Target, a TonB C-terminal domain-containing protein from Bacteroidota: MSDGEYMDTTSGNNEQCKEVNTYYYSVGGKYPESSSSLLKEAQIFLEKNSKTYSNNGYITFRFRINCDGKMMKKVQVLQTDENYKTNHFDKMFVNELFSFIKILDKWKIAKTKKDEPYSYITFITFKIKNGKVINIIP

Starting design, an 82-residue helical minibinder: GREEIKEELKGRRKKLRKLKEEAKAKGEKETPPEVEAQQAIIVDLQRMLGVSEKKLEKLAKKLKAAKVDADKADKAIEEALN

The site centres on target strands bearing Tyr58, Thr60, Leu78, Phe123, Thr125 and Ile137, along with the positively charged Arg62 and Lys127. Tyr23, Tyr24 and Tyr25 form one flank, and a loop containing Tyr84 forms another. The binder's first helix runs past the three tyrosines, its second crosses the strands, and its third reaches the loop. All structures and outcomes here are computational predictions, not experimental measurements. Every mutation is in the binder.

Trial 1 introduces Glu8Phe, Arg12Glu, Ile41Met and Asp44Asn, and the modelled interface improves greatly. Arg12 sat near target Arg62, so replacing it plausibly relieves repulsion, although Glu12 only grazes target Tyr25. Phe8 stays against target Tyr23 but gives up a backbone hydrogen bond there and the salt bridge to Arg62. On the second helix, Met41 touches target Phe123 without the isoleucine's contact to Thr60, and Asn44 remains beside target Leu78. The credit cannot be divided, and all four mutations pass into the running best.

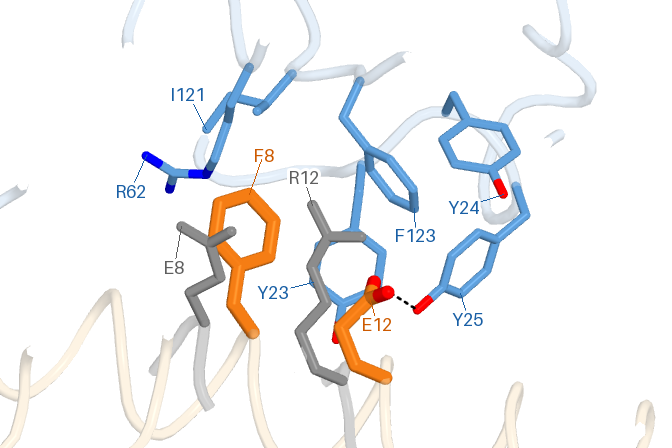
Glu8Phe and Arg12Glu near target Tyr23, Tyr25, Arg62 and Phe123, with old side chains gray, new ones orange and target residues blue. In every panel, a dashed line is a polar contact in that particular model; the text counts only contacts that most of the models share.

Trial 2 combines Glu12Asn, Glu36Leu, Val43Gly and Arg47Phe, which are predicted to destabilize the complex severely. The variant has no reliable placement, so only the old contacts offer clues. Leucine cannot replace Glu36's salt bridge to target Lys127 or its hydrogen bond to Tyr58. Glycine removes the side chain that met target Tyr84, and phenylalanine cannot supply Arg47's hydrogen bonds to the same loop.

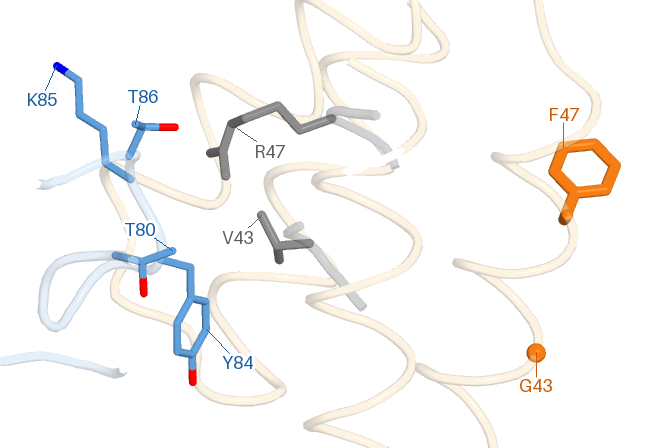
Arg47Phe and Val43Gly, overlaid on the earlier pose, near target Thr80, Tyr84 and Thr86.

In trial 3, Ala40Trp alone makes the modelled interface deteriorate sharply, leaving the binder's position uncertain. Ala40 lies against target Tyr58 and Tyr84. A methyl group fits there, but the much larger indole probably has no room.

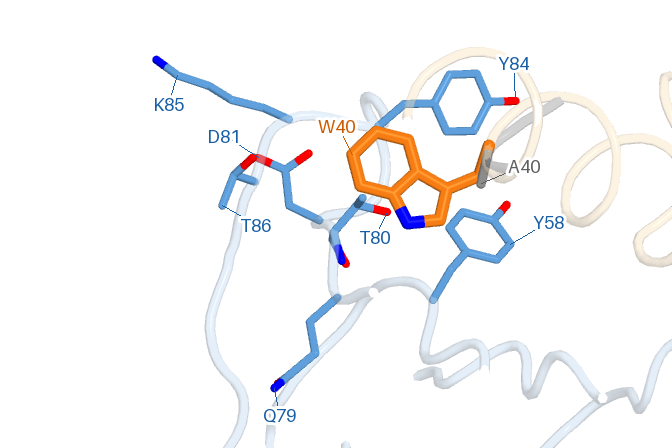
Ala40Trp, overlaid on the earlier pose, near target Tyr58 and Tyr84.

Trial 4 brings Glu7Ile, Gly11Ala, Arg47Asn and Ala60Trp, and a large destabilization is predicted, again without a dependable arrangement of the two chains. Asparagine may be too short for Arg47's hydrogen bonds to target Thr86 and the Tyr84 backbone. Tryptophan could also crowd that tyrosine, which Ala60 touches from the third helix. Positions 7 and 11 had little contact to lose, but no single cause is isolated.

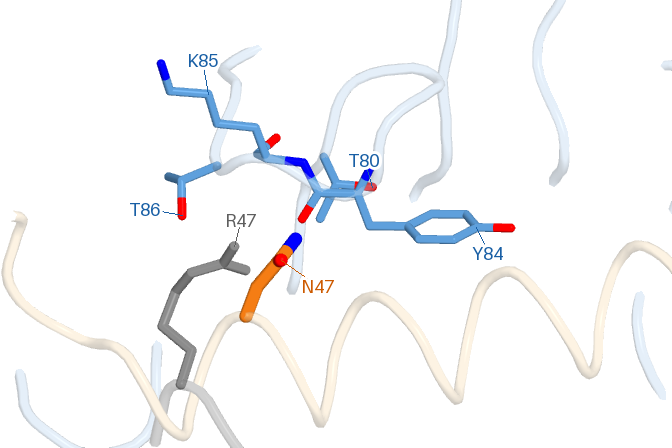
Arg47Asn, overlaid on the earlier pose, near target Tyr84 and Thr86.

With Lys15Glu and Gln46Met in trial 5, the modelled interface improves. Lys15 only brushed target Tyr24 and Tyr25, whereas Glu15 rests against Tyr25. Position 46 has no consistent target contact before or after, although nearby Met48 now meets target Gln76. Closer contact at the tyrosine may contribute, but the mutations are not tested separately. Both join the running best.

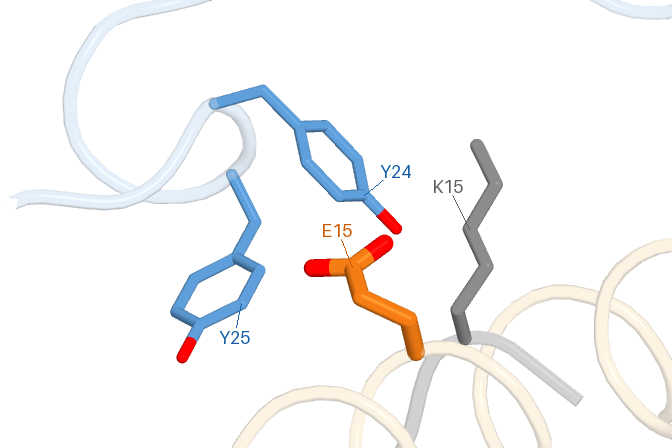
Lys15Glu beside target Tyr24 and Tyr25.

Trial 6 pairs Met41Ile with Lys64Ala and is predicted to destabilize the complex strongly. Ile41 touches target Thr60 and Phe123, just as Met41 does in the running best. Ala64, however, loses the lysine's hydrogen bond to the backbone of target Glu82 and its contacts with Asn83 and Tyr84. The first helix also loses contacts with target Tyr24 and Phe123. A new salt bridge from binder Glu57 to target Lys85 does not compensate.

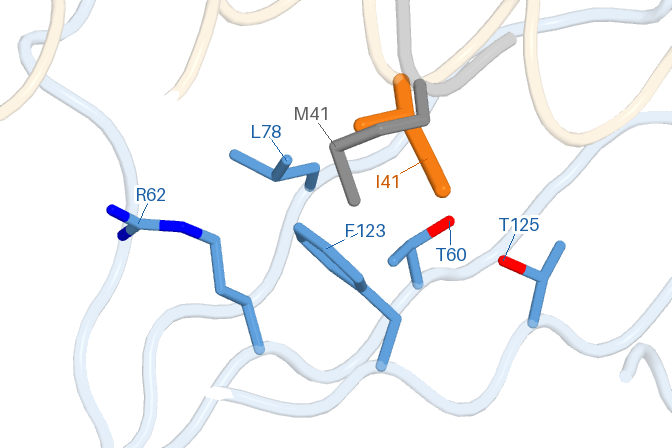
Met41Ile near target Thr60 and Phe123.

Trial 7 tests Glu36Tyr, and the modelled interface deteriorates greatly. Tyr36 still touches target Tyr58 and makes a backbone hydrogen bond with Tyr84, but a neutral ring cannot form the salt bridge to Lys127. Binder Lys64 also loses its hold on target Glu82 and Tyr84. The glutamate's charge, and perhaps its smaller size, seem to matter more than aromatic surface.

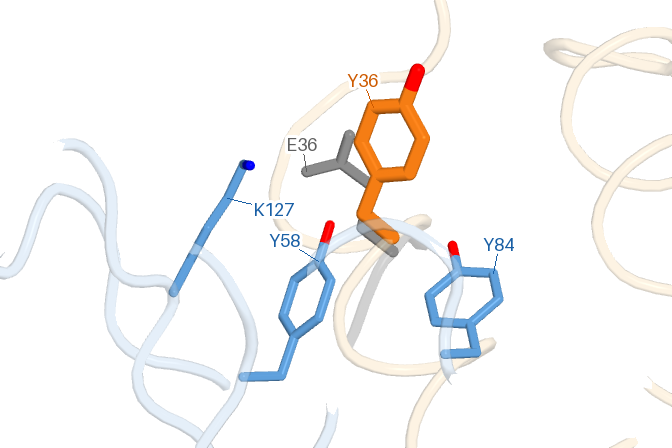
Glu36Tyr among target Tyr58, Tyr84 and Lys127.

Lys64Leu, in trial 8, is predicted to destabilize the complex. Leucine preserves the contacts with target Asn83 and Tyr84 but has no amino group to donate a hydrogen bond to the Glu82 backbone. This single mutation suggests that the lysine's polar tip contributes something its hydrocarbon stem cannot.

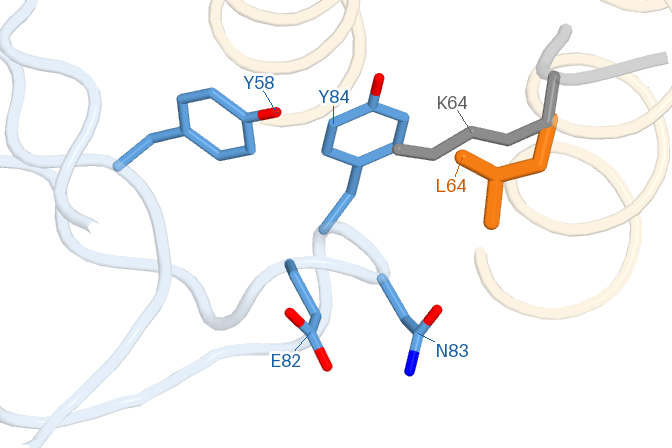
Lys64Leu beside target Glu82, Asn83 and Tyr84.

Trial 9 makes Met41Leu and Met48Trp, and the modelled interface deteriorates markedly. Leu41 keeps target Phe123 but loses Thr60, while Trp48 keeps target Gln76 but loses Asp3. Binder Phe8 also slips away from target Tyr24 and Phe123. Flexible, unbranched methionines may follow this surface better than a branched chain or rigid ring, though either replacement could be responsible.

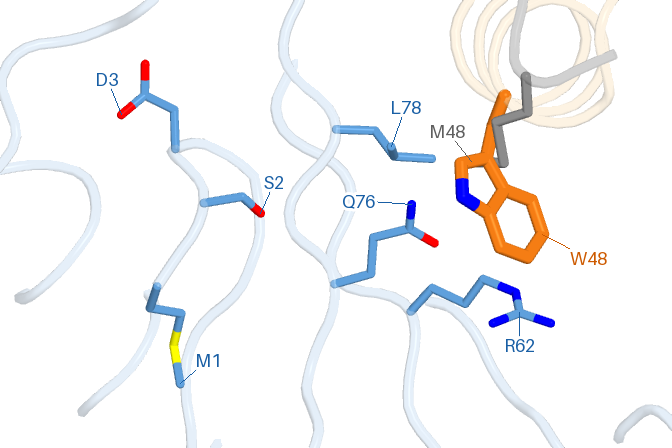
Met48Trp near target Asp3, Gln76 and Leu78.

In trial 10, Gln39Ala and Leu63Ala together bring a large predicted destabilization. Ala39 still touches target Tyr84 but cannot make the glutamine's hydrogen bond to it, and Ala63 loses the leucine's marginal contact with that residue. The missing hydrogen bond is a plausible cause, although shortening a leucine could also loosen the binder's own helical bundle.

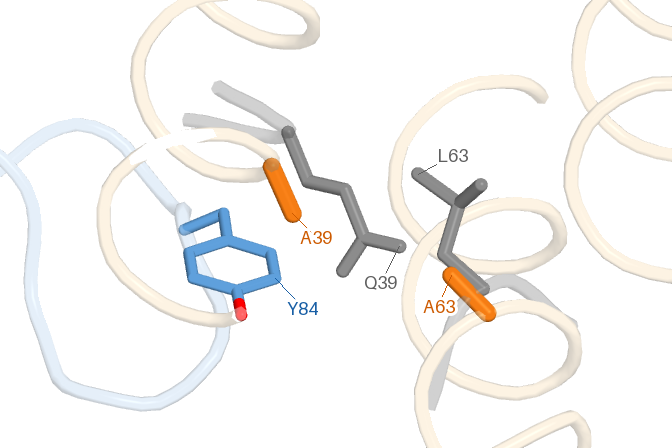
Gln39Ala and Leu63Ala beside target Tyr84.

Trial 11 changes only Phe8Val, and the modelled interface deteriorates. In the running best, Phe8 spreads across target Tyr23, Tyr24, Tyr25, Arg62 and Phe123. Valine reaches only Tyr23, apparently surrendering contact without offering another interaction in return.

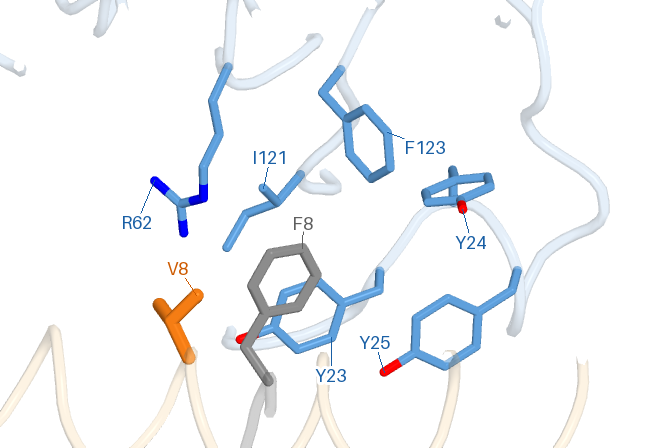
Phe8Val near target Tyr23, Tyr24, Tyr25, Arg62 and Phe123.

Glu36Arg, the sole mutation of trial 12, is predicted to destabilize the complex drastically. No trustworthy bound structure emerges. The reversal puts a positive charge where glutamate paired with target Lys127, so attraction probably becomes repulsion.

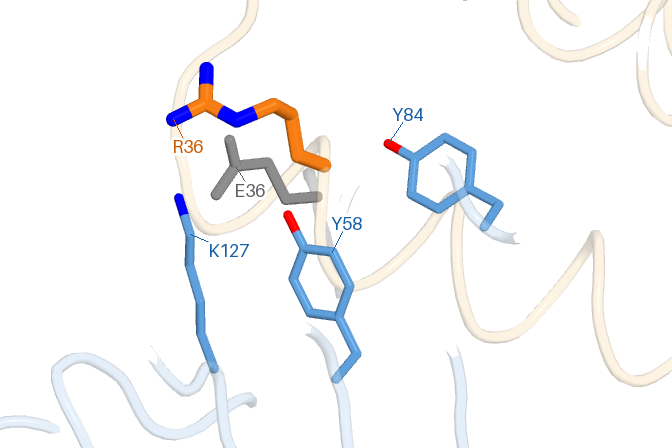
Glu36Arg near target Tyr58, Tyr84 and Lys127.

Trial 13 combines Arg2Phe, Glu4Asp, Glu7Met and Glu36Arg, and the modelled interface deteriorates greatly, with the binder's placement unresolved. Of the three positions on the first helix, only Glu4 had a clear interaction, a backbone hydrogen bond with target Tyr23. Glu36Arg is enough to produce this result alone, so the others show only that they do not rescue it.

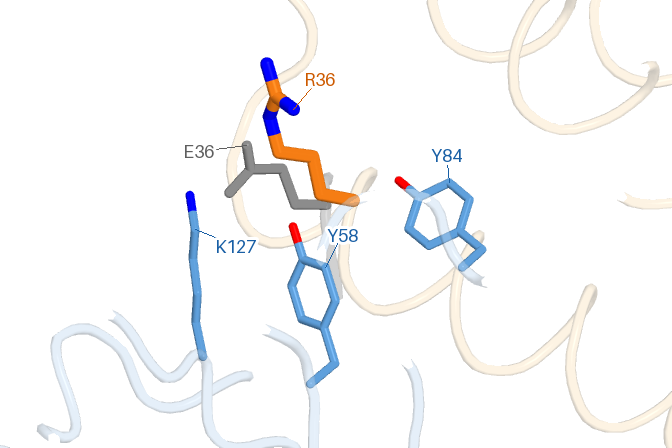
Glu36Arg, in the combined variant, near target Tyr58 and Lys127.

For trial 14, Glu4Ala, Gln39Met, Met41Glu and Met48Asn give a strong predicted destabilization. Glu41 gains a salt bridge to target Arg62, but brings a charge against the nonpolar Phe123 and loses Thr60. Ala4 loses the backbone hydrogen bond with target Tyr23, Met39 loses the hydrogen bond to Tyr84, and Asn48 withdraws from Asp3 and Gln76. Binder Arg47 also releases target Thr86. The new ion pair seems too little to offset these losses.

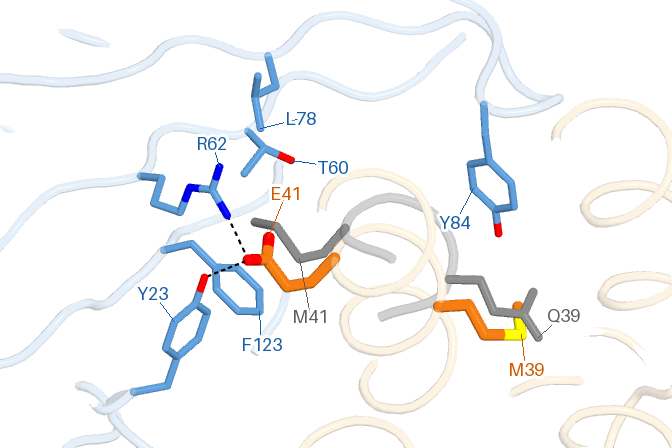
Met41Glu and Gln39Met near target Arg62, Phe123 and Tyr84.

Trial 15 makes Phe8Glu, which is predicted to stabilize the complex. The restored glutamate touches less surface than phenylalanine, but keeps target Tyr23 and recovers the salt bridge to Arg62. Binder Glu12 gains contact with target Tyr25, Glu36 lies closer against Lys127, and Gln38 hydrogen-bonds to Tyr24, while Met48 loses Gln76 and Lys64 loses Tyr84. Charge pairing appears to be worth more here than broad aromatic contact, which suggests that trial 1 owed its gain to the other mutations. Glu8 enters the running best.

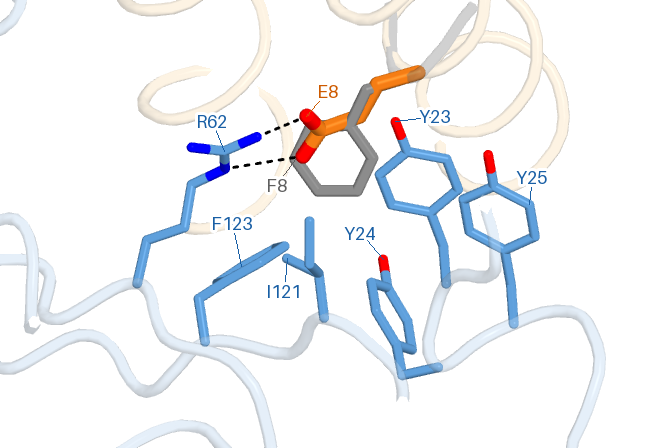
Phe8Glu near target Tyr23, Arg62 and Phe123.

In trial 16, Val43Trp and Met48Leu make the modelled interface deteriorate sharply. Trp43 extends beyond target Tyr84 to Thr80 and Lys85, and binder Ala60 gains contact with Tyr84, but Arg47 loses its hydrogen bond to that residue's backbone. Leu48 trades target Asp3 and Leu78 for Ser2, and Glu36 sits less closely against Lys127. The bulky ring may disturb the fit around the loop, though its effect is not isolated.

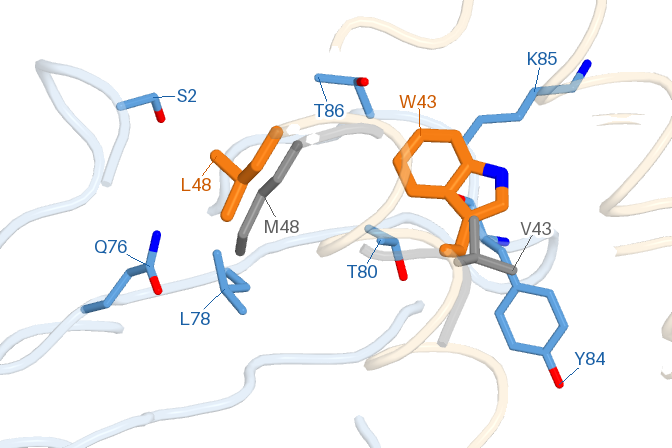
Met48Leu and Val43Trp near target Ser2, Leu78, Tyr84 and Lys85.

Trial 17 introduces Pro33Glu, Ala37Ile, Met48Leu and Lys64Ile, and the complex is predicted to be destabilized. Glu33 gains a salt bridge to target Lys127 and a hydrogen bond to Asn135, Ile37 covers more of the strands, and Leu48 exchanges target Asp3 for Gln76. Ile64 touches target Tyr84 but forfeits the hydrogen bonds to Glu82 and Asn83. The first helix gains a salt bridge to target Arg64 while losing its Tyr23 backbone hydrogen bond and contacts with Tyr25. The loss at binder position 64 echoes trial 8, but the contacts do not settle the cause.

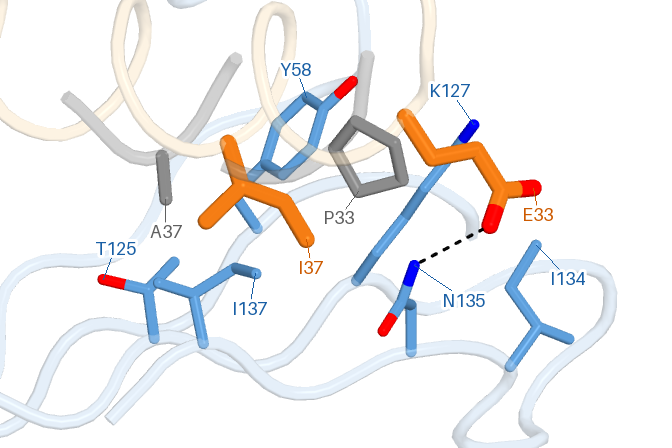
Ala37Ile and Pro33Glu near target Thr125, Lys127, Asn135 and Ile137.

The best design overall is that of trial 15, which carries Arg12Glu, Lys15Glu, Ile41Met, Asp44Asn and Gln46Met. Its interface is modelled with confidence and is greatly improved over the start.

Final design: GREEIKEELKGERKELRKLKEEAKAKGEKETPPEVEAQQAMIVNLMRMLGVSEKKLEKLAKKLKAAKVDADKADKAIEEALN

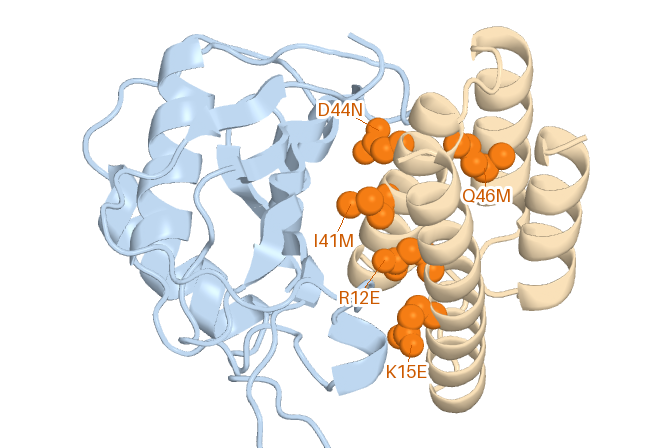
The final complex, with the target pale blue, the binder pale orange and side chains that differ from the start as orange spheres.

Against this target, the predictions favor glutamates at binder positions 8 and 36, paired with target Arg62 and Lys127. Single mutations support both: glutamate outperforms phenylalanine and valine at 8, and tyrosine and arginine at 36. Glutamates at 12 and 15, facing the target's tyrosine flank, and Asn44, beside target Leu78, are also favored, though only as parts of combined changes.

Around the target's Tyr84 loop, the predictions favor hydrogen-bonding side chains at binder positions 39, 47 and 64, namely glutamine, arginine and lysine, with the most direct evidence for Lys64. These are accompanied by a small Ala40 and a compact Val43. Over the target's strands, the favored design keeps modest nonpolar residues at 33 and 37 and flexible methionines at 41 and 48, although none is tested alone.

The features to avoid are positive charge facing target Lys127 and probably Arg62, tryptophan crowded against Tyr84, and nonpolar replacements for the residues that hydrogen-bond to its loop. In these models, extra contact or a new salt bridge is no guarantee of improvement when established polar interactions are lost along the way.